# Designing a minibinder against an archaeal isomerase

The target is 1-(5-phosphoribosyl)-5-[(5-phosphoribosylamino)methylideneamino] imidazole-4-carboxamide isomerase from Candidatus Altarchaeota.

Target sequence, possibly one domain of the protein: MRIIPAIDIKDGKCAQLVQGKPGTEKFYGNPVDIAKSWVEKGAEILHVIDLNAALGSGDNLKKVKKIREVVSVPIQFGGGIRTYEKATEILGLGIDRIILGTLAINELETVERLCNEFGRDRLIVAVDSKEGCIVVEGWQKKTSLKAENFMATYENVCWGFLFTDVDVEGMMQGIDEEELMRVVKSTSLPVIVSGGMSSKGDVRKAGDIGAWGVVLGKAVYEGILDFEDLV

Starting binder sequence: MKSREERYRAFLKAINEIKKEAKEEDDIELLDIYLNFQLIASKLKLGEDLKDLFEEAFEEIEGLNSSPDLERFQELKEKIIERVE

All the structures here are computer models, and the binding outcomes are predictions drawn from them rather than measurements.

## Helix 2 and its neighbors

Step 1 changed the binder's Y to K at position 34 and L to R at position 39, for a large predicted loss. Both positions lie in helix 2, where Y34 had hydrogen-bonded to the backbone of target N106 and L39 had rested against target N149. The variant could not be placed reliably on the target. Long, positively charged side chains may suit these uncharged contacts poorly, but neither change could be blamed individually.

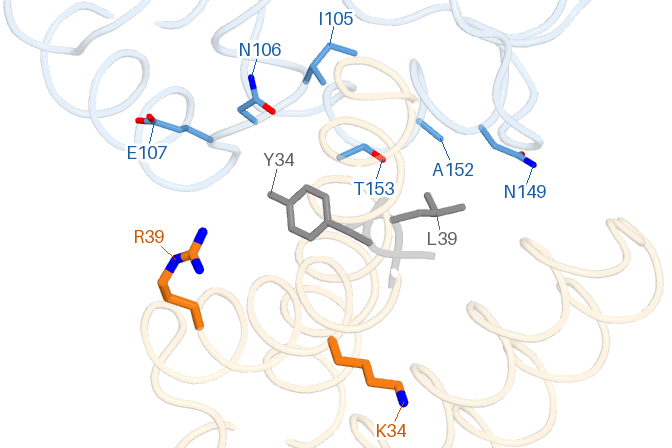
Y to K at position 34 and L to R at position 39, laid onto the earlier pose near target N106 and N149, with old side chains gray, new ones orange and target residues blue. These views use one predicted model apiece and draw its polar contacts as dashes; the text follows the consensus of the predictions, so the two can differ.

Step 2 tried L to G at position 12 and L to W at position 31 in the starting design. The pair was predicted to weaken binding. In helix 1, L12 had covered target L108 and E109, while L31 in helix 2 had met target V136. With the new binding mode uncertain, the explanation is an inference: glycine removes a side chain and loosens helices, and tryptophan may be too bulky here.

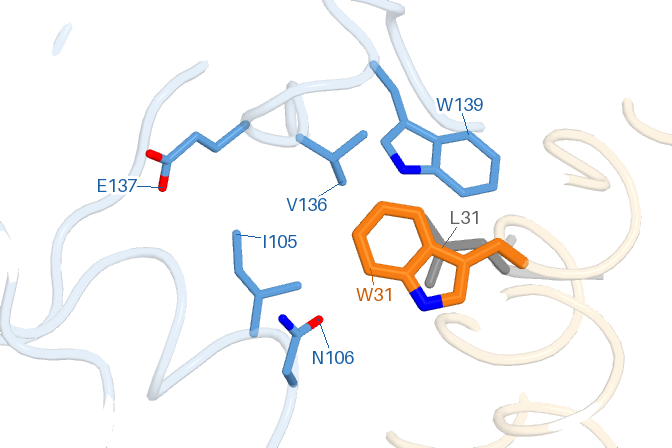
L to W at position 31, near target V136, E137 and W139.

In step 3, I to Y at position 28 was predicted to be tolerated, with no real difference in binding. This helix 2 residue kept leaning on target K141, and the new hydroxyl allowed a hydrogen bond to the backbone of target K142. Other contacts shifted, including the loss of a salt bridge from binder R9 to target E112, so gains and losses may have cancelled. The starting sequence remained the working design.

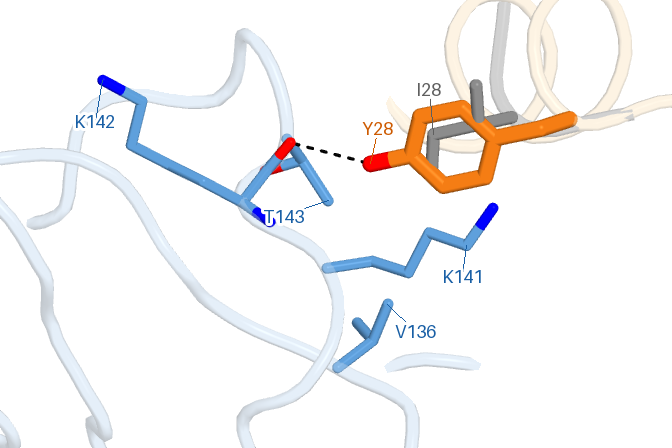
I to Y at position 28, beside target K141 and K142.

Step 4 combined L to H at position 39 with I to F at position 61, and the predicted effect was neutral. H39 preserved the leucine's contact with target N149 and added a hydrogen bond to its backbone. In helix 3, I61 had had no lasting target contact, and F61 only grazed target S144. Meanwhile, binder L31 lost touch with target V136. As in step 3, extra hydrogen bonds brought no net benefit, and the changes were dropped.

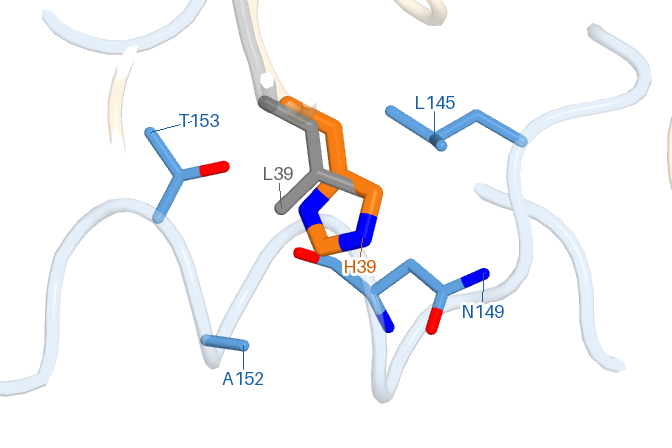
L to H at position 39, with target L145, N149, A152 and T153.

Step 5 made D to L at position 32 and Y to M at position 34, leaving the binder less likely to bind, by the model. D32 in helix 2 had nestled against target T143 and S144, hydrogen-bonding to both the backbone and side chain of the serine. Leucine cannot make those bonds, and methionine lacks the hydroxyl that Y34 offered the backbone of target N106. Losing these polar anchors is a plausible cause, though the variant gave no dependable complex to inspect.

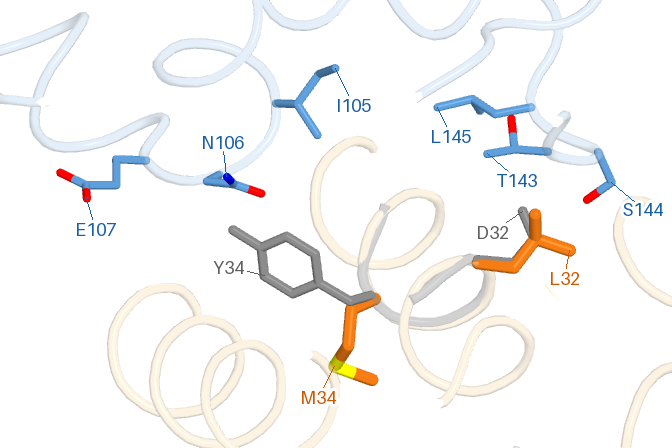
D to L at position 32 and Y to M at position 34, near target N106, T143 and S144.

## The flanking helices

Step 6 introduced E to R at position 60 and L to S at position 64. The result was a large predicted gain, and this became the working design. Neither E60 in helix 3 nor L64 in the following loop had held a consistent target contact, and their replacements only brushed the surface, R60 at target N149 and S64 at target S144. Elsewhere, binder L39 gained a backbone hydrogen bond to target T153, while binder R9 lost its salt bridges to target E109 and E112. These contacts do not explain so large a gain, and the credit belongs to the pair.

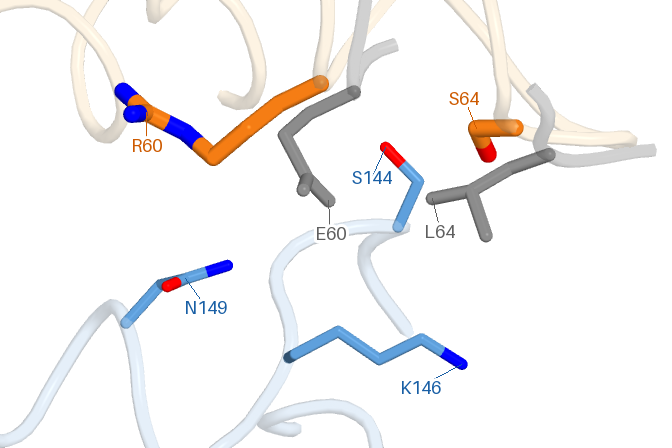
E to R at position 60 and L to S at position 64, near target S144, K146 and N149.

Step 7 changed Y to I at position 8 and K to I at position 45, which was predicted to be severely damaging. Both residues had engaged target E112: Y8 from helix 1 through a hydrogen bond and close contact, and K45 from helix 2 through a salt bridge. Neither isoleucine stayed in contact with the target, and binder Y34 and Q38 lost their hydrogen bonds to the backbone of target N106 and I105, respectively. Hydrocarbon side chains offer a glutamate no polar partner, which probably unsettled the wider interface.

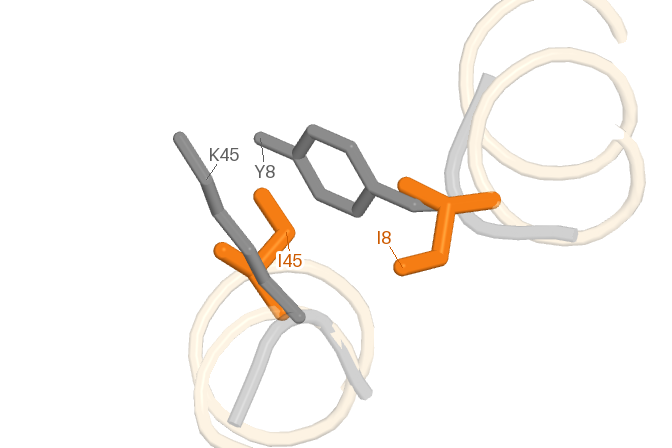
Y to I at position 8 and K to I at position 45, with the old binder laid onto the new pose and no target residue near enough to draw.

Step 8 paired L to I at position 12 with I to V at position 18, both in helix 1. Together they were predicted to strengthen binding, and both were carried forward. I12 sat against target E109 just as the leucine had, and position 18 had no persistent target contact before or after. The contacts leave the gain unexplained, although a subtle adjustment in how helix 1 sits is possible.

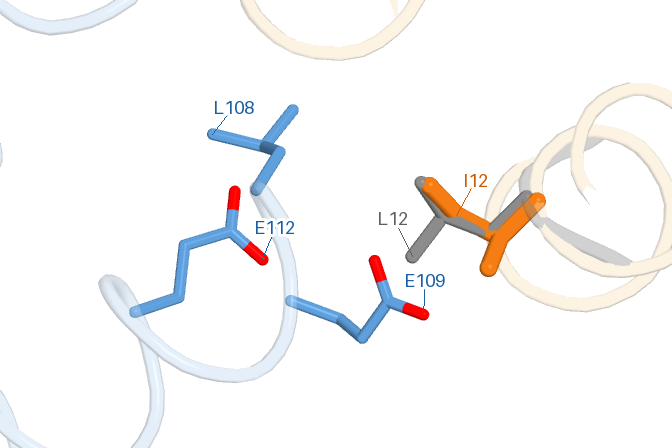
L to I at position 12, with target L108, E109 and E112.

## Around the target's S144 loop

In step 9, N to Y at position 36 was predicted to be advantageous. The asparagine in helix 2 had hardly reached target L145. The tyrosine lay against that leucine and hydrogen-bonded to the backbone and side chain of target S144. An aromatic ring tipped with a hydroxyl seems well matched to a greasy residue next to a polar one. Binder Q38 also gained hydrogen bonds to the backbone of target A104 and L108, and Y36 joined the working design.

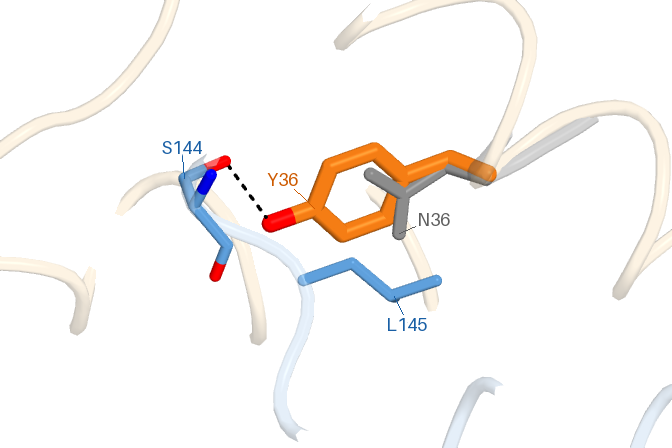
N to Y at position 36, beside target S144 and L145.

Step 10 changed P to Y at position 68, and the predicted effect was strongly negative. This loop proline had only skimmed target S144, and the tyrosine found no stable partner. The damage appeared in helix 2: Y36 lost its bond to the backbone of target S144, L35 left target T143, and Y34 no longer lay against target N106. Proline's rigidity may help organize the binder, which would make it matter more than its light contact suggests.

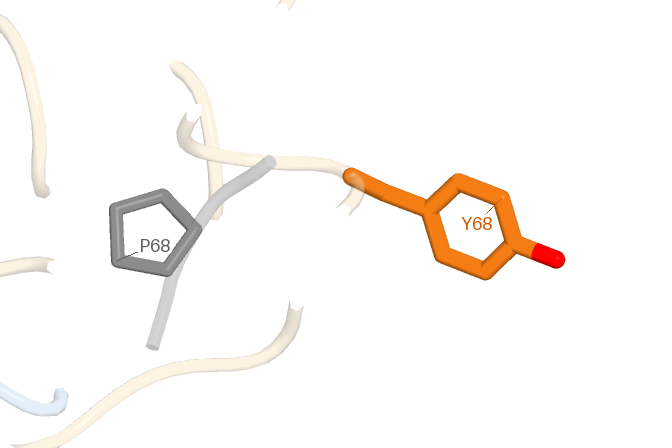
P to Y at position 68, with the old binder laid onto the new pose and no target residue within drawing range.

## The central face of helix 2

Step 11 tried L to R at position 31 and L to V at position 39, producing a large predicted loss. In the working design, L31 touched target V136, and L39 now rested on target A152 and T153. The model found no convincing arrangement for the variant. Arginine would bring a charge to a hydrophobic contact, while valine is shorter than leucine and less comfortable in a helix. Either could have contributed.

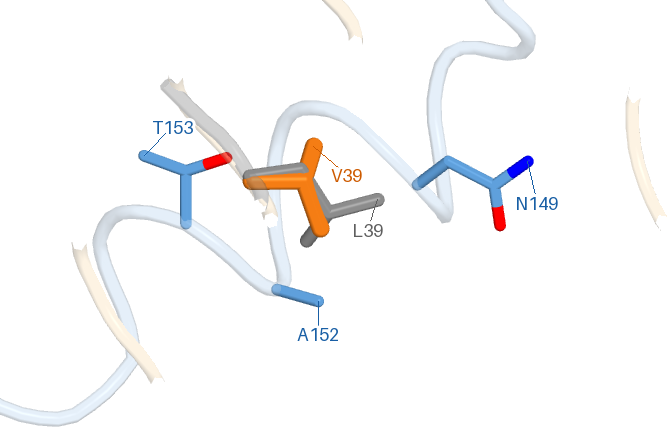
L to V at position 39, near target N149, A152 and T153.

Step 12 made Q to E at position 38 and K to R at position 45. Binding was predicted to weaken sharply. R45 kept the salt bridge to target E112, but position 38 was rearranged. Q38 had hydrogen-bonded to the backbone of target A104, I105 and L108, whereas E38 bonded to the backbone of target E107 and L108 and to target Y154. Binder Y34 also lost its bond to target N106. Glutamine can donate hydrogen bonds to backbone carbonyls and charged glutamate cannot, so position 38 is the likelier cause, though it was not tested alone.

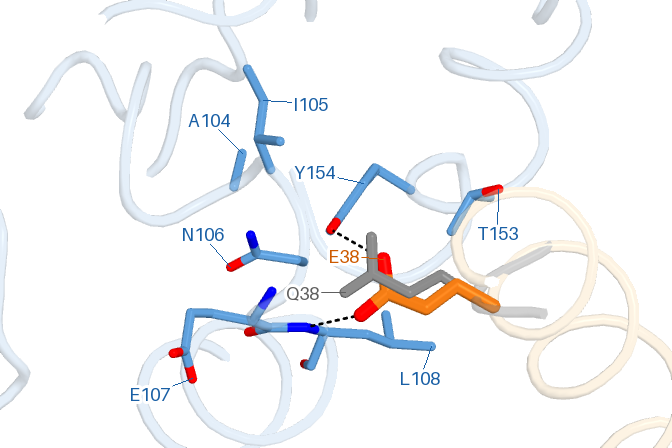
Q to E at position 38, among target A104, I105, E107, L108 and Y154.

With L to V at position 35 and R to K at position 60, step 13 made the binder far less likely to bind, by the model. L35 had bridged target I105, T143 and L145, while R60 only lightly met target N149. The variant's placement was too uncertain to read. Valine may be too short to fill that largely hydrophobic patch, but the lysine could share responsibility.

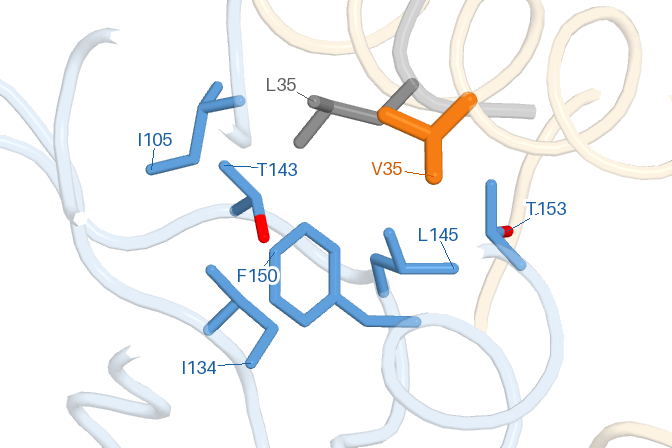
L to V at position 35, surrounded by target I105, I134, T143, L145 and F150.

Step 14 changed A to K at position 41, which was predicted to be highly damaging. The alanine in helix 2 had made only glancing contact with target L108, and with lysine no reliable complex emerged. A long, charged side chain probably does not fit here, even with target E107 and E109 nearby.

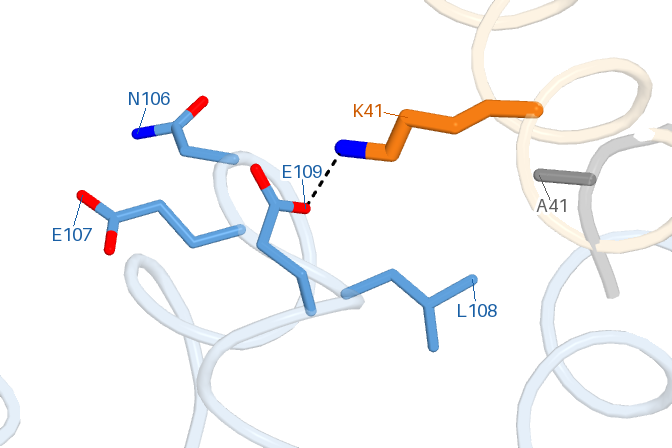
A to K at position 41, near target E107, L108 and E109.

Step 15 combined I to Y at position 28 with Y to V at position 36, and the predicted loss was large. Y28 kept the contact with target K141 and added a hydrogen bond to target E137. V36, however, gave up the hydrogen bonds to target S144 and scarcely reached target L145, and binder Q38 lost its bond to target A104. Since Y28 had been tolerated in step 3, albeit in an earlier design, removing Y36 is the more probable cause.

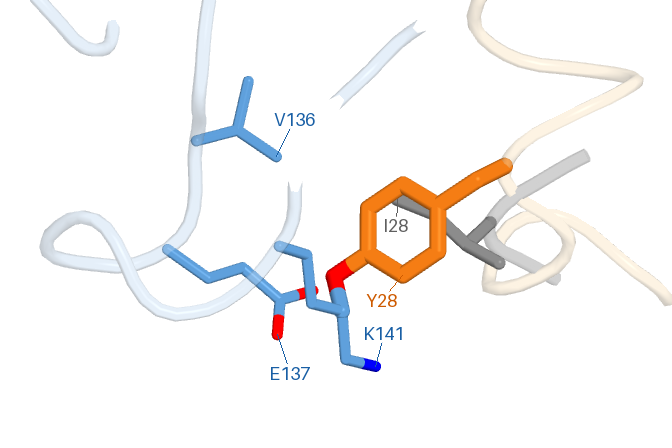
I to Y at position 28, with target V136, E137 and K141.

Step 16 tried L to N at position 39 and R to K at position 60. The predicted effect was negative. N39 traded the leucine's nonpolar contact with target A152 and T153 for hydrogen bonds to target T153 and the backbone of target N149. K60 brushed target N149 much as the arginine had. The new bonds may not have repaid the lost surface contact, although the changes cannot be separated.

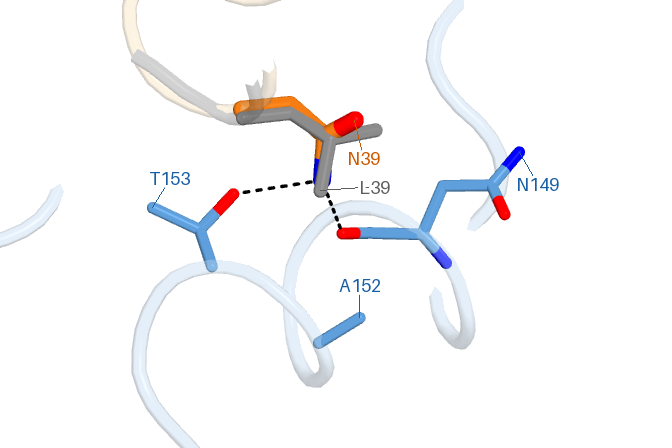
L to N at position 39, beside target N149, A152 and T153.

## What this target wants from a binder

The best design was the one from step 9, carrying I12, V18, Y36, R60 and S64. It was predicted to bind far better than the starting sequence, with a confidently modeled interface.

Final binder sequence: MKSREERYRAFIKAINEVKKEAKEEDDIELLDIYLYFQLIASKLKLGEDLKDLFEEAFERIEGSNSSPDLERFQELKEKIIERVE

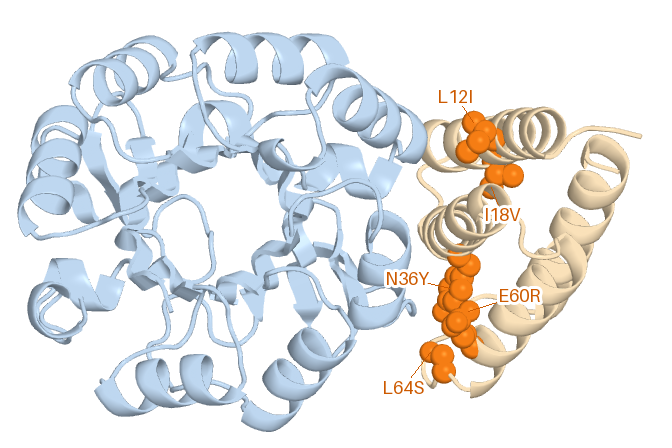
The whole final complex, with the target pale blue, the binder pale orange and side chains that differ from the start as orange spheres.

The predictions favor an interface carried by helix 2, with leucine-sized hydrophobic side chains at binder position 31 against target V136, position 35 against target I105 and L145, and position 39 against target A152 and T153. Around them, they favor precise polar partners: binder D32 and Y36 for target S144, Y34 for the backbone of target N106, and a neutral Q38 for the backbone of target A104, I105 and L108. Y36 has the clearest support, having brought a predicted gain on its own.

At the edges, the models favor keeping binder Y8 and K45 as partners for target E112, along with the pairs R60 with S64 and I12 with V18, whose benefits remain unexplained. Tyrosine at position 28 was tolerated by itself, as was histidine at 39 alongside F61.

The predictions argue against lysine in place of the small A41 and tyrosine in place of P68. With less certainty, because these changes came in pairs, they also argue against shortening the central leucines, putting charges at positions 31, 34, 38 or 39, and swapping polar anchors for hydrocarbon. An added hydrogen bond was not in itself enough for a predicted gain.